# Mutations in a minibinder against a GntR family regulator

The target was a GntR family transcriptional regulator from Actinomycetes.

Target sequence: MSFLEDGGPIFAQIADELANQIADGTVGEGERVASSNELASFYRVNPATAARSLTVLADEGLVEKRRGVGMFVAQGARERLVLARRRRFAERYVRPLTVEAARLGIGRDELLDLVREELDSAEVTAGPAGGAA

Starting binder sequence: MSFLDKEKLELVIELFLGGVPGTFEEKKEQFLKEVEYLKDQSKPIRKLFLSTVLRKVKKKGITKEQEKSVKEFLEAIKKYFEEEDKKKQ

Predicted complex (target, then binder):
Amino acid sequence: MSFLEDGGPIFAQIADELANQIADGTVGEGERVASSNELASFYRVNPATAARSLTVLADEGLVEKRRGVGMFVAQGARERLVLARRRRFAERYVRPLTVEAARLGIGRDELLDLVREELDSAEVTAGPAGGAA
Amino acid sequence: MSFLDKEKLELVIELFLGGVPGTFEEKKEQFLKEVEYLKDQSKPIRKLFLSTVLRKVKKKGITKEQEKSVKEFLEAIKKYFEEEDKKKQ
């Protein structure tokens, strides 16, 4: 089993992982990100695939090229990324959730209870087997 | 496969979340033997490795206490390689 999962283009998965580092602050603004060759070696993909992942981030304004030095996290990238992800969260997950709930006859209170139950499961306590593993 | 595969991820989980005996330093030394190749990797790749380990471990549904322990362990690993870099300069 590798770090990369099925179900999406490999370059996009690499871009998502790098974006996660920016979003959680692991790689700070102004820090160098891994080069396409370094990413290709790490993920065992061809350099073009790794380069495409960096291009995705650059097109989103999250990283910037410094001529002759490499790629660096752009100023303000973390805040822009988190805000964009929060905006996409409502559009990509909440809106379809409410549409499907309406189709199934799930009312507001029942829907809120379902979400609450999922949130309680995500806050794993010492009891559940998933939490220990 | 990548530098970090399922076996290495499971080793991280066992060494500091599981019942493996030993001190924090002994567990760190044991893990470092398994990831010795990271000493030859760039700082961004090491960060990518460690952040990916944390994210994959969190996806398995760990407690907040376990997450804190994982973060402390991974920070110690990071500091180890940072000190090794200073010796090379």
């Amino acid at each position: 089993m590798s770090f990369l999962e099925d179900g999406g283009p490999i370059f996009a998965q690499i871009a998502d992982e790098l974006a996660n580092q920016i979003a959680d602050g692991t790689v700070g603004e102004g820090e160098r990100v891994a080069s396409s060759n370094e990413l290709a070696s790490f993920y065992r993909v061809n350099p073009a695939t790794a380069a495409r992942s960096l291009t995705v981030l650059a097109d989103e304004g999250l990283v910037e090229k410094r001529r002759g030095v490499g790629m660096f996290v752009a100023q303000g990238a973390r805040e822009r990324l988190v805000l964009a992800r929060r905006r996409r969260f409502a559009e990509r997950y909440v809106r379809p959730l409410t549409v499907e709930a309406a189709r199934l006859g799930i009312g507001r209170d029942e829907l809120l209870d379902l979400v609450r139950e999922e949130l309680d499961s995500a806050e794993v306590t010492a009891g559940p087997a998933g939490g220990a593993a | 496969m990548s530098f970090l595969d399922k076996e290495k991820l499971e080793l991280v989980i066992e060494l500091f979340l599981g019942g493996v005996p030993g001190t924090f330093e002994e567990k760190k030394e044991q893990f470092l033997k398994e990831v010795e190749y990271l000493k030859d990797q760039s700082k961004p790749i090491r960060k990518l490795f460690l952040s990916t380990v944390l994210r994959k471990v969190k996806k398995k549904g760990i407690t907040k206490e376990q997450e804190k322990s994982v973060k402390e362990f991974l920070e110690a690993i990071k500091k180890y390689f940072e000190e090794e870099d200073k010796k090379k300069q």

All structures and binding effects described here were predicted by computation, not measured.

1. I45E/S51K was called far worse for predicted binding, and the mutant could not be placed reliably on the target. In the parent, Ile45 of helix 3 lay against target Ala34, Glu38 and Phe42, while Ser51 hydrogen-bonded to target Gln21. A carboxylate beside target Glu38 would invite repulsion, and a long lysine would poorly replace a short hydroxyl, so either mutation could have been responsible.

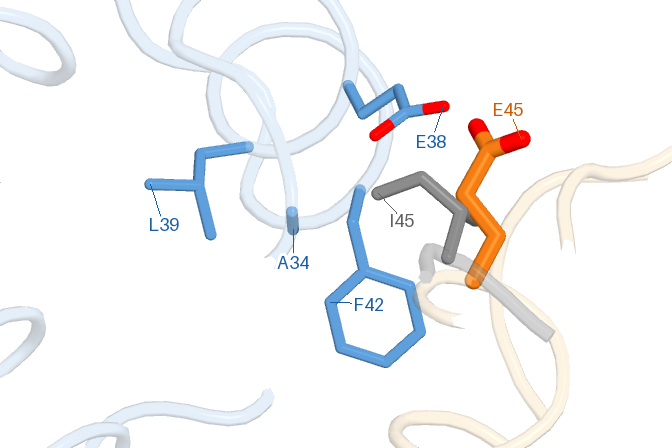
I45E is shown near target Ala34, Glu38 and Phe42, with the old side chain gray, the new one orange and target residues blue. Dashes in these pictures mark polar contacts in a single prediction; the description keeps to bonds found in a majority of the models.

2. With M1H/K6I, predicted binding stayed put, and the parent was kept. Binder residue 1 only grazed target Arg44, whether as methionine or histidine. Ile6 rested on target Met1 as Lys6 had, suggesting that this contact needed no charge.

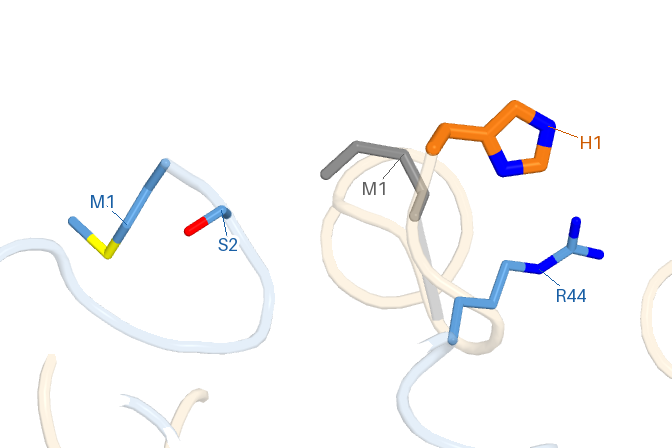
M1H is shown near target Met1, Ser2 and Arg44.

3. K6R/L48K seemed to leave predicted affinity far lower, with no dependable binding pose. Binder Leu48 had nestled among target Leu18, Gln21, Phe42 and Tyr43. Burying a charge in that largely hydrophobic pocket probably cost more than the conservative change at binder position 6, beside target Met1.

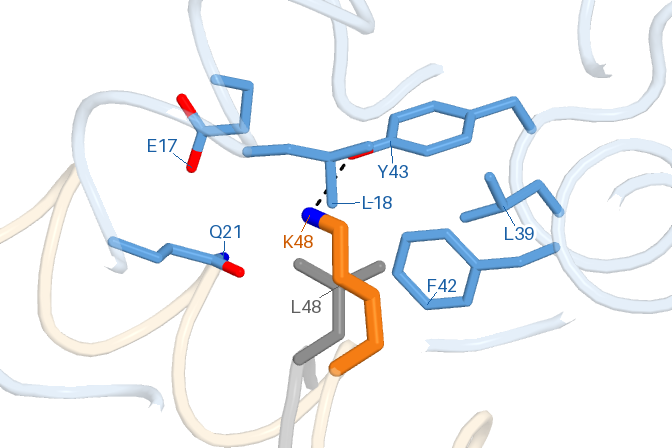
L48K is shown among target Leu18, Gln21, Phe42 and Tyr43.

4. Under L48A/F49Y, the interface was predicted to become far weaker, and again no convincing complex emerged. Alanine would leave much of the pocket around binder position 48 empty, while tyrosine would add a hydroxyl where Phe49 had met target Phe42. The two effects could not be separated.

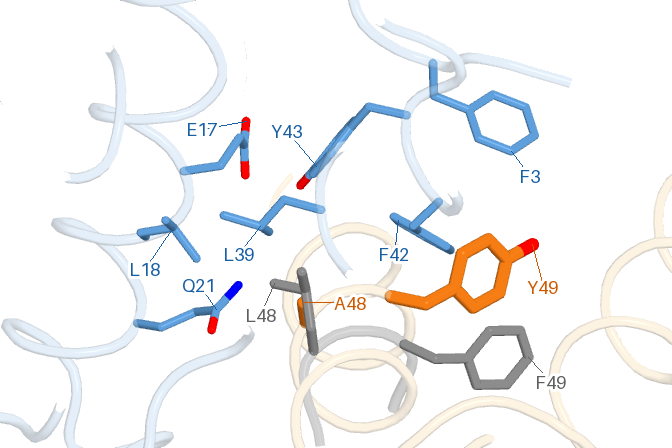
L48A/F49Y is shown with target Phe3, Leu18, Gln21, Phe42 and Tyr43.

5. Carrying M1I/D5E, the modelled complex appeared as stable as the parent, which was retained. In the binder's N-terminal loop, Ile1 remained peripheral, and Glu5 reached target Phe3, whereas Asp5 had only skimmed target Met1. Losses elsewhere, including binder Leu4's contact with target Phe3, may have cancelled that gain.

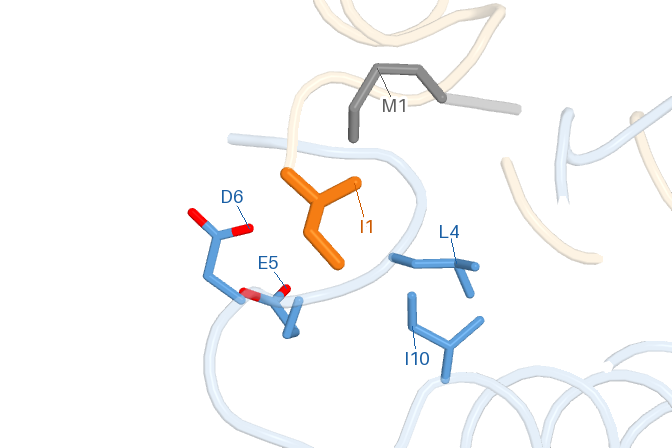
M1I is shown near target Leu4, Glu5, Asp6 and Ile10, with the old binder superposed on the new pose.

6. Predicted binding after S42N/I45Y was essentially unchanged, so neither mutation was kept. Asn42 preserved the serine's hydrogen bond to target Glu38. Tyr45 still covered target Glu38 and Phe42 but traded Ala34 for Ser41 as the binder shifted. The site apparently accommodated an aromatic ring, with no net benefit in this pairing.

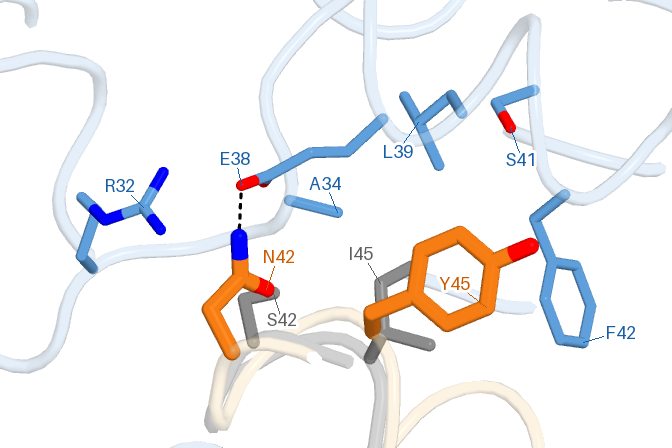
S42N/I45Y is shown with target Ala34, Glu38, Ser41 and Phe42.

7. For D5Y/K56S, the call was no real difference in predicted binding, and the parent stood. Binder Lys56 had packed against target Phe3, hydrogen-bonded to its backbone and formed a salt bridge with target Glu5. Ser56 did none of this, and Tyr5 merely brushed the target. The lysine's interactions thus looked dispensable here, perhaps because water competes well for exposed polar groups.

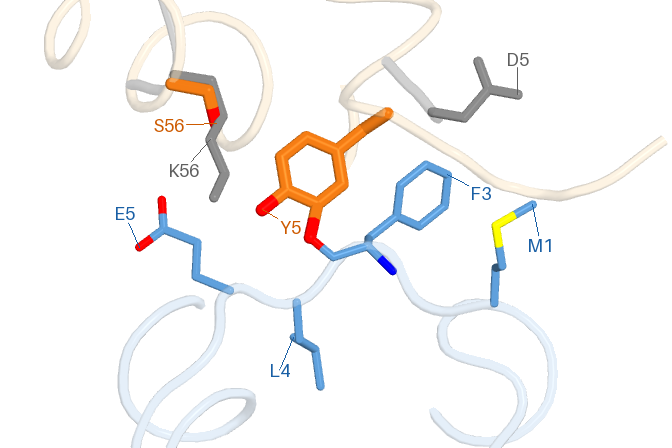
D5Y/K56S is shown with target Met1, Phe3, Leu4 and Glu5.

8. With S2D/K6G, computed binding held steady, and the parent was again kept. Binder residue 2 hardly reached the target as either serine or aspartate. Gly6 gave up the lysine's contact with target Met1, which therefore seemed to be worth little.

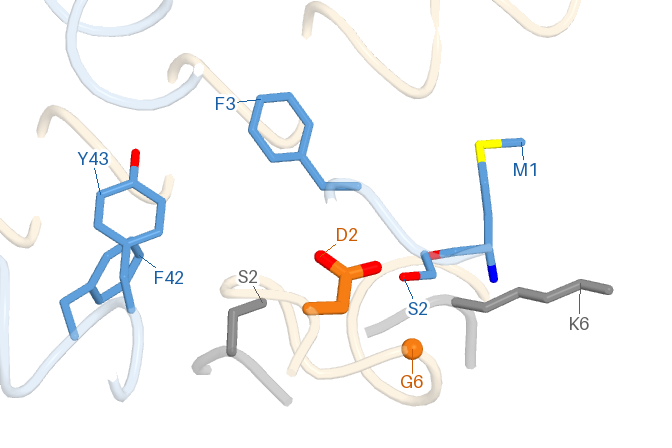
S2D/K6G is shown near target Met1, Ser2 and Phe3.

9. K6R/I45Q seemed to leave predicted affinity where it was, and was not carried forward. Arg6 lost touch with target Met1, while Gln45 gave up the isoleucine's packing on target Ala34 and Phe42 but hydrogen-bonded to the Glu38 backbone. Since a neutral polar residue was tolerated, mutant 1 more likely suffered from the glutamate's charge or from S51K. Tolerance of K6R also pointed to L48K as the problem in mutant 3.

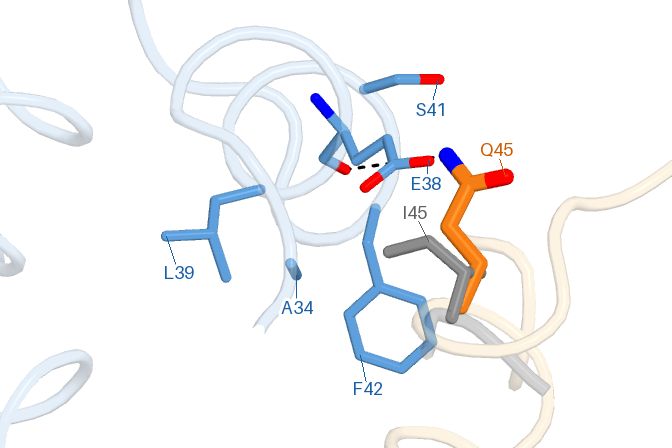
I45Q is shown with target Ala34, Glu38 and Phe42.

10. Under L4I/P44D, the predicted interface became stronger, and this mutant became the parent. At the start of helix 3, Asp44 replaced the proline's packing against target Arg32 with a salt bridge and still touched target Val33 and Ala34, although it sat near the like charge of Glu38. Ile4 lost the leucine's contact with target Phe3. In the shifted pose, binder Phe16 met that ring, and binder Gln30 and Phe31 met target Met1. Either the salt bridge or this repacking could have supplied the gain.

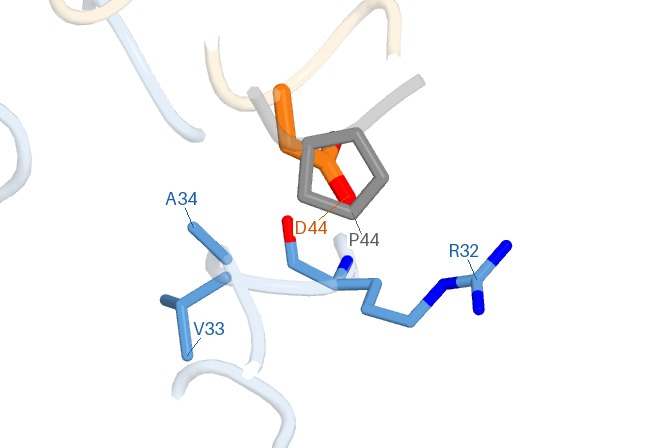
P44D is shown beside target Arg32, Val33 and Ala34.

11. Carrying S51K/K58Q, the modelled complex appeared far less stable than the new parent. Lys51 still touched target Thr26 but lost the serine's hydrogen bond to target Gln21, whereas binder residue 58 had no lasting contact in either form. Both mutants containing S51K had now fared very badly, suggesting that this position suited a small hydrogen-bonding side chain.

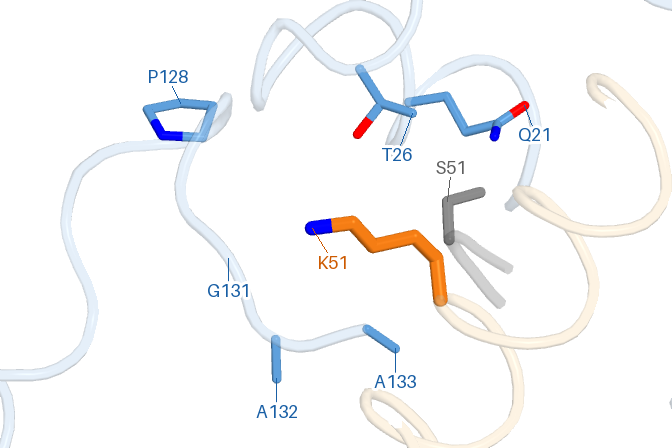
S51K is shown with target Gln21, Thr26 and several C-terminal residues.

12. Predicted binding after E10D/D44P was reduced. Binder residue 10 stayed out of the interface, and the restored Pro44 exchanged the salt bridge to target Arg32 for simple packing. The binder also shifted, pulling its Phe16, Gln30 and Phe31 off target Phe3 and Met1, so the salt bridge was only one candidate explanation.

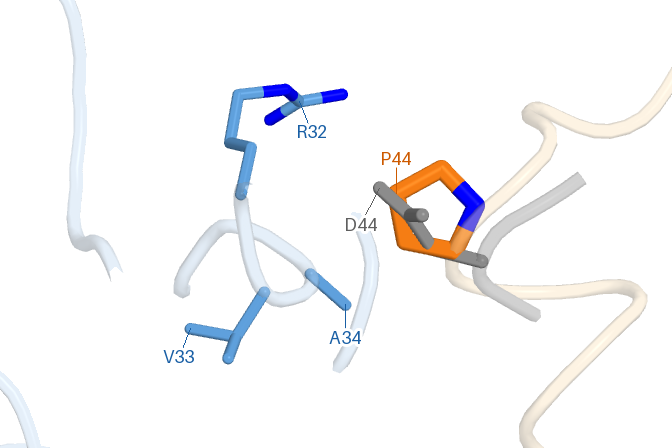
D44P is shown beside target Arg32, Val33 and Ala34.

13. With F16Y/L48V, predicted binding went down sharply. Val48 still reached target Phe42 and Tyr43 but no longer Leu18 or Gln21, consistent with a shorter, β-branched residue underfilling the pocket. Tyr16 kept the phenylalanine's contact with target Phe3, although its hydroxyl may have carried a cost of its own.

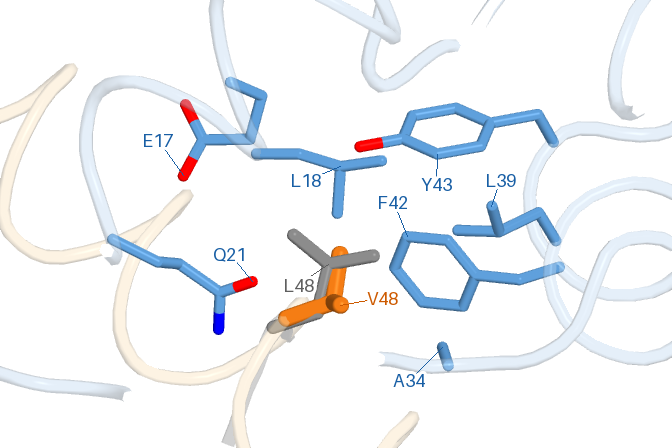
L48V is shown among target Leu18, Gln21, Phe42 and Tyr43.

14. L48V/K64H seemed to leave predicted affinity lower. Val48 again fell short of target Leu18 and Gln21, and binder Thr52 lost its hydrogen bond to target Glu17. In helix 4, His64 gave up the lysine's contact with target Glu123. The recurring pocket defect implicated valine, while the milder drop suggested that the accompanying mutations mattered too.

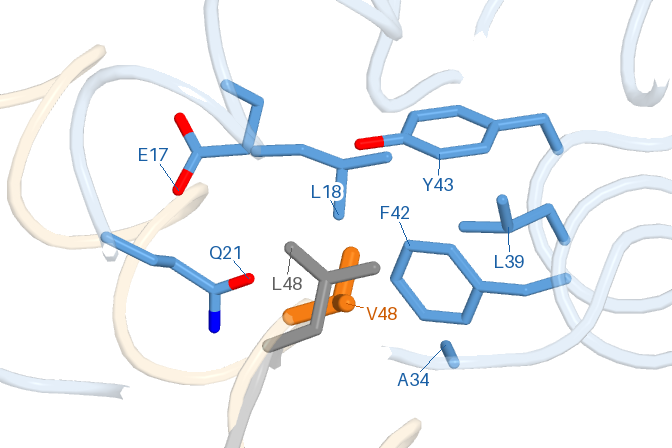
L48V is shown with target Glu17, Leu18, Gln21, Phe42 and Tyr43.

15. Under P21E/D44P, the interface was predicted to weaken. Binder loop residue 21 made no persistent target contact before or after. As in mutant 12, the salt bridge to target Arg32 disappeared together with the packing of binder Phe16, Gln30 and Phe31 on the target's N-terminus, leaving the two losses entangled.

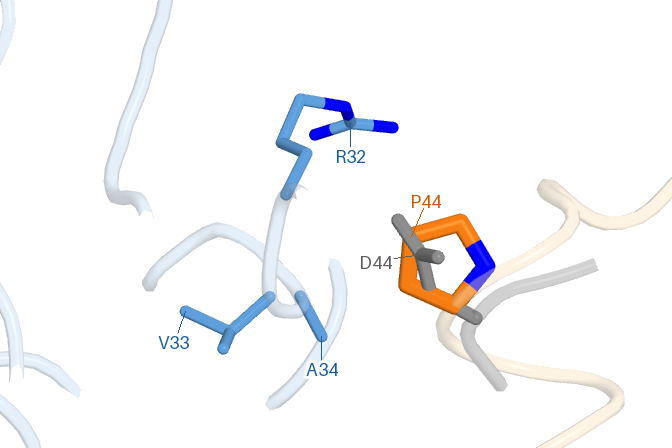
D44P is shown against target Arg32, Val33 and Ala34.

16. Carrying E34L/L38P, the modelled complex appeared far less stable than the parent. In helix 2, Glu34 had lain against target Met1 and Phe3 and paired with target Arg44, and Leu34 kept none of these contacts. Pro38 still touched target Phe42, as the leucine had, but proline lacks a backbone amide hydrogen and may have distorted the helix. Binder Phe16, Gln30 and Phe31 also came away from the target.

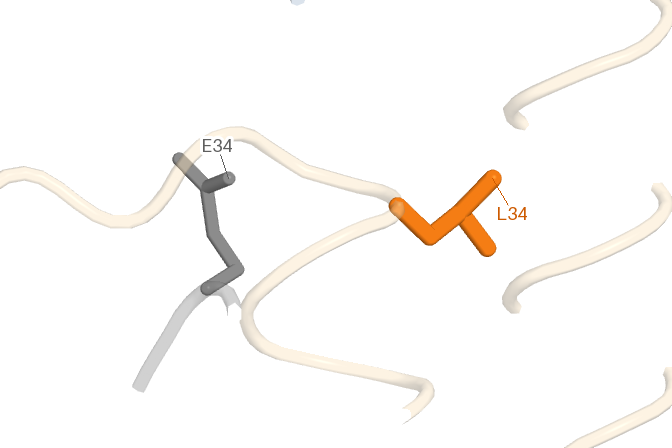
E34L is shown with the old binder superposed on the new pose and no target residue near enough to draw.

17. Binding after F16Y/K59R was predicted to fall. Arg59 formed a salt bridge with target Glu5, which the parent's lysine scarcely reached, and Tyr16 stayed on target Phe3. However, binder Thr52 lost its hydrogen bond to target Glu17, and both it and binder Arg55 stopped packing on that glutamate. The same packing had gone in mutant 13, casting some suspicion on F16Y without isolating it.

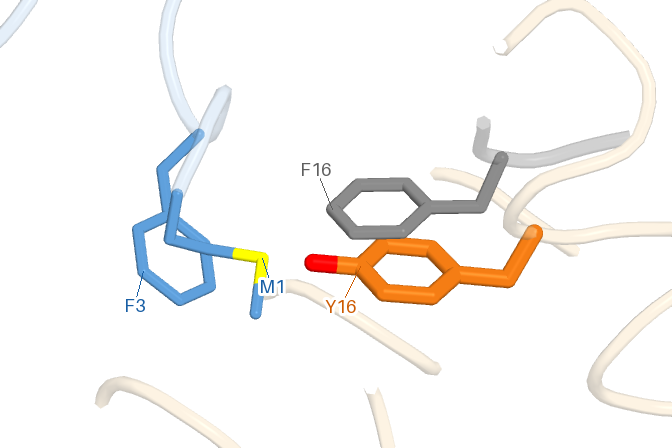
F16Y is shown beside target Met1 and Phe3.

18. F24L/D44P was called better for predicted binding, and this mutant became the parent. Pro44 again packed on target Arg32, Val33 and Ala34 without the aspartate's salt bridge or its like charge near target Glu38. Unlike in mutants 12 and 15, however, binder Phe16, Gln30 and Phe31 held on to the target's N-terminus. Residue 24, in binder helix 2, had no stable target contact in either form, so direct contacts did not explain the gain. Leu24 may have acted through the binder's internal packing.

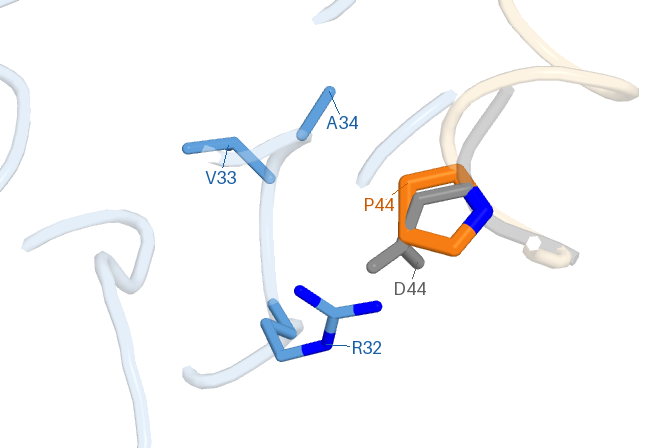
D44P is shown with target Arg32, Val33 and Ala34.

19. With K56Y/K64L, predicted binding went down steeply, and the parent was retained. Tyr56 stayed against target Phe3 but lost the hydrogen bond to its backbone and the salt bridge to target Glu5. Leu64 settled on target Thr125, whereas the lysine had only grazed Glu123. Serine had been tolerated at binder position 56 in an earlier parent, so the lost polar contacts were probably not the whole story. The bulky ring may have driven the accompanying shift, which detached binder Phe16, Gln30 and Phe31, though K64L could not be excluded.

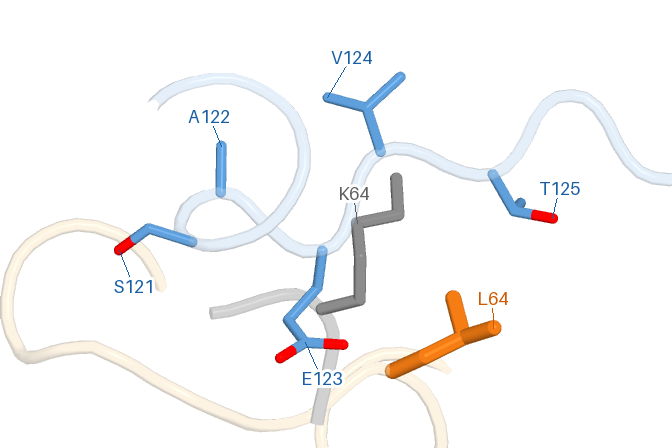
K64L is shown near target Ser121, Ala122, Glu123, Val124 and Thr125.

The best design was mutant 18, with the sequence: MSFIDKEKLELVIELFLGGVPGTLEEKKEQFLKEVEYLKDQSKPIRKLFLSTVLRKVKKKGITKEQEKSVKEFLEAIKKYFEEEDKKKQ

With proline restored at position 44, it differed from the start only by L4I/F24L. Its modelled interface was a confident one, and its predicted binding was far better than that of the starting binder. Neither new side chain made a steady target contact, so their benefit was presumably indirect.

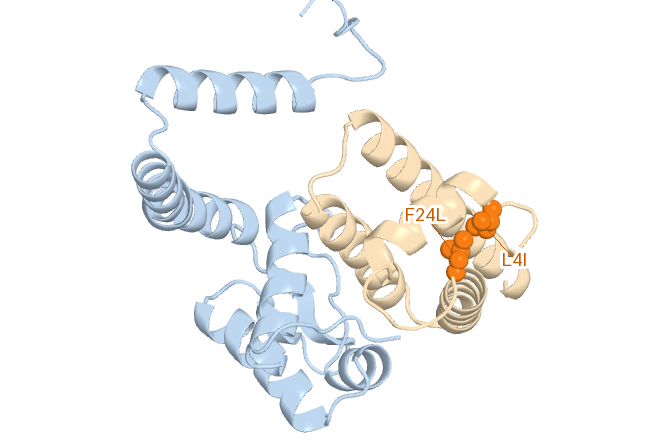
The final complex is shown with the target pale blue, the binder pale orange and the side chains changed by L4I/F24L as orange spheres.

Overall, the predictions favored an interface built on binder helix 3, with leucine at 48 filling the pocket of target Leu18, Gln21, Phe42 and Tyr43, and a small serine at 51 hydrogen-bonding to target Gln21. Binder Ile45 and Phe49 covered target Phe42, although position 45 also accepted tyrosine or glutamine. Position 44 could be proline or aspartate, depending on the other mutations. Around this core, binder Lys47, Arg55 and Lys56 offered positive charge to target Glu31, Glu17 and Glu5, respectively, and binder Thr52 hydrogen-bonded to target Glu17.

The predictions also favored a second grip, with binder Phe16, Gln30, Phe31 and Glu34 gathered around target Met1 and Phe3, and the glutamate paired with target Arg44. Most mutations near the binder's own N-terminus made little difference. Although mutations always came in pairs, the predictions argued against shrinking or charging binder position 48, putting lysine at 51 or disrupting helix 2 at 34 and 38, and, less certainly, against glutamate at 45 or tyrosine at 16 or 56.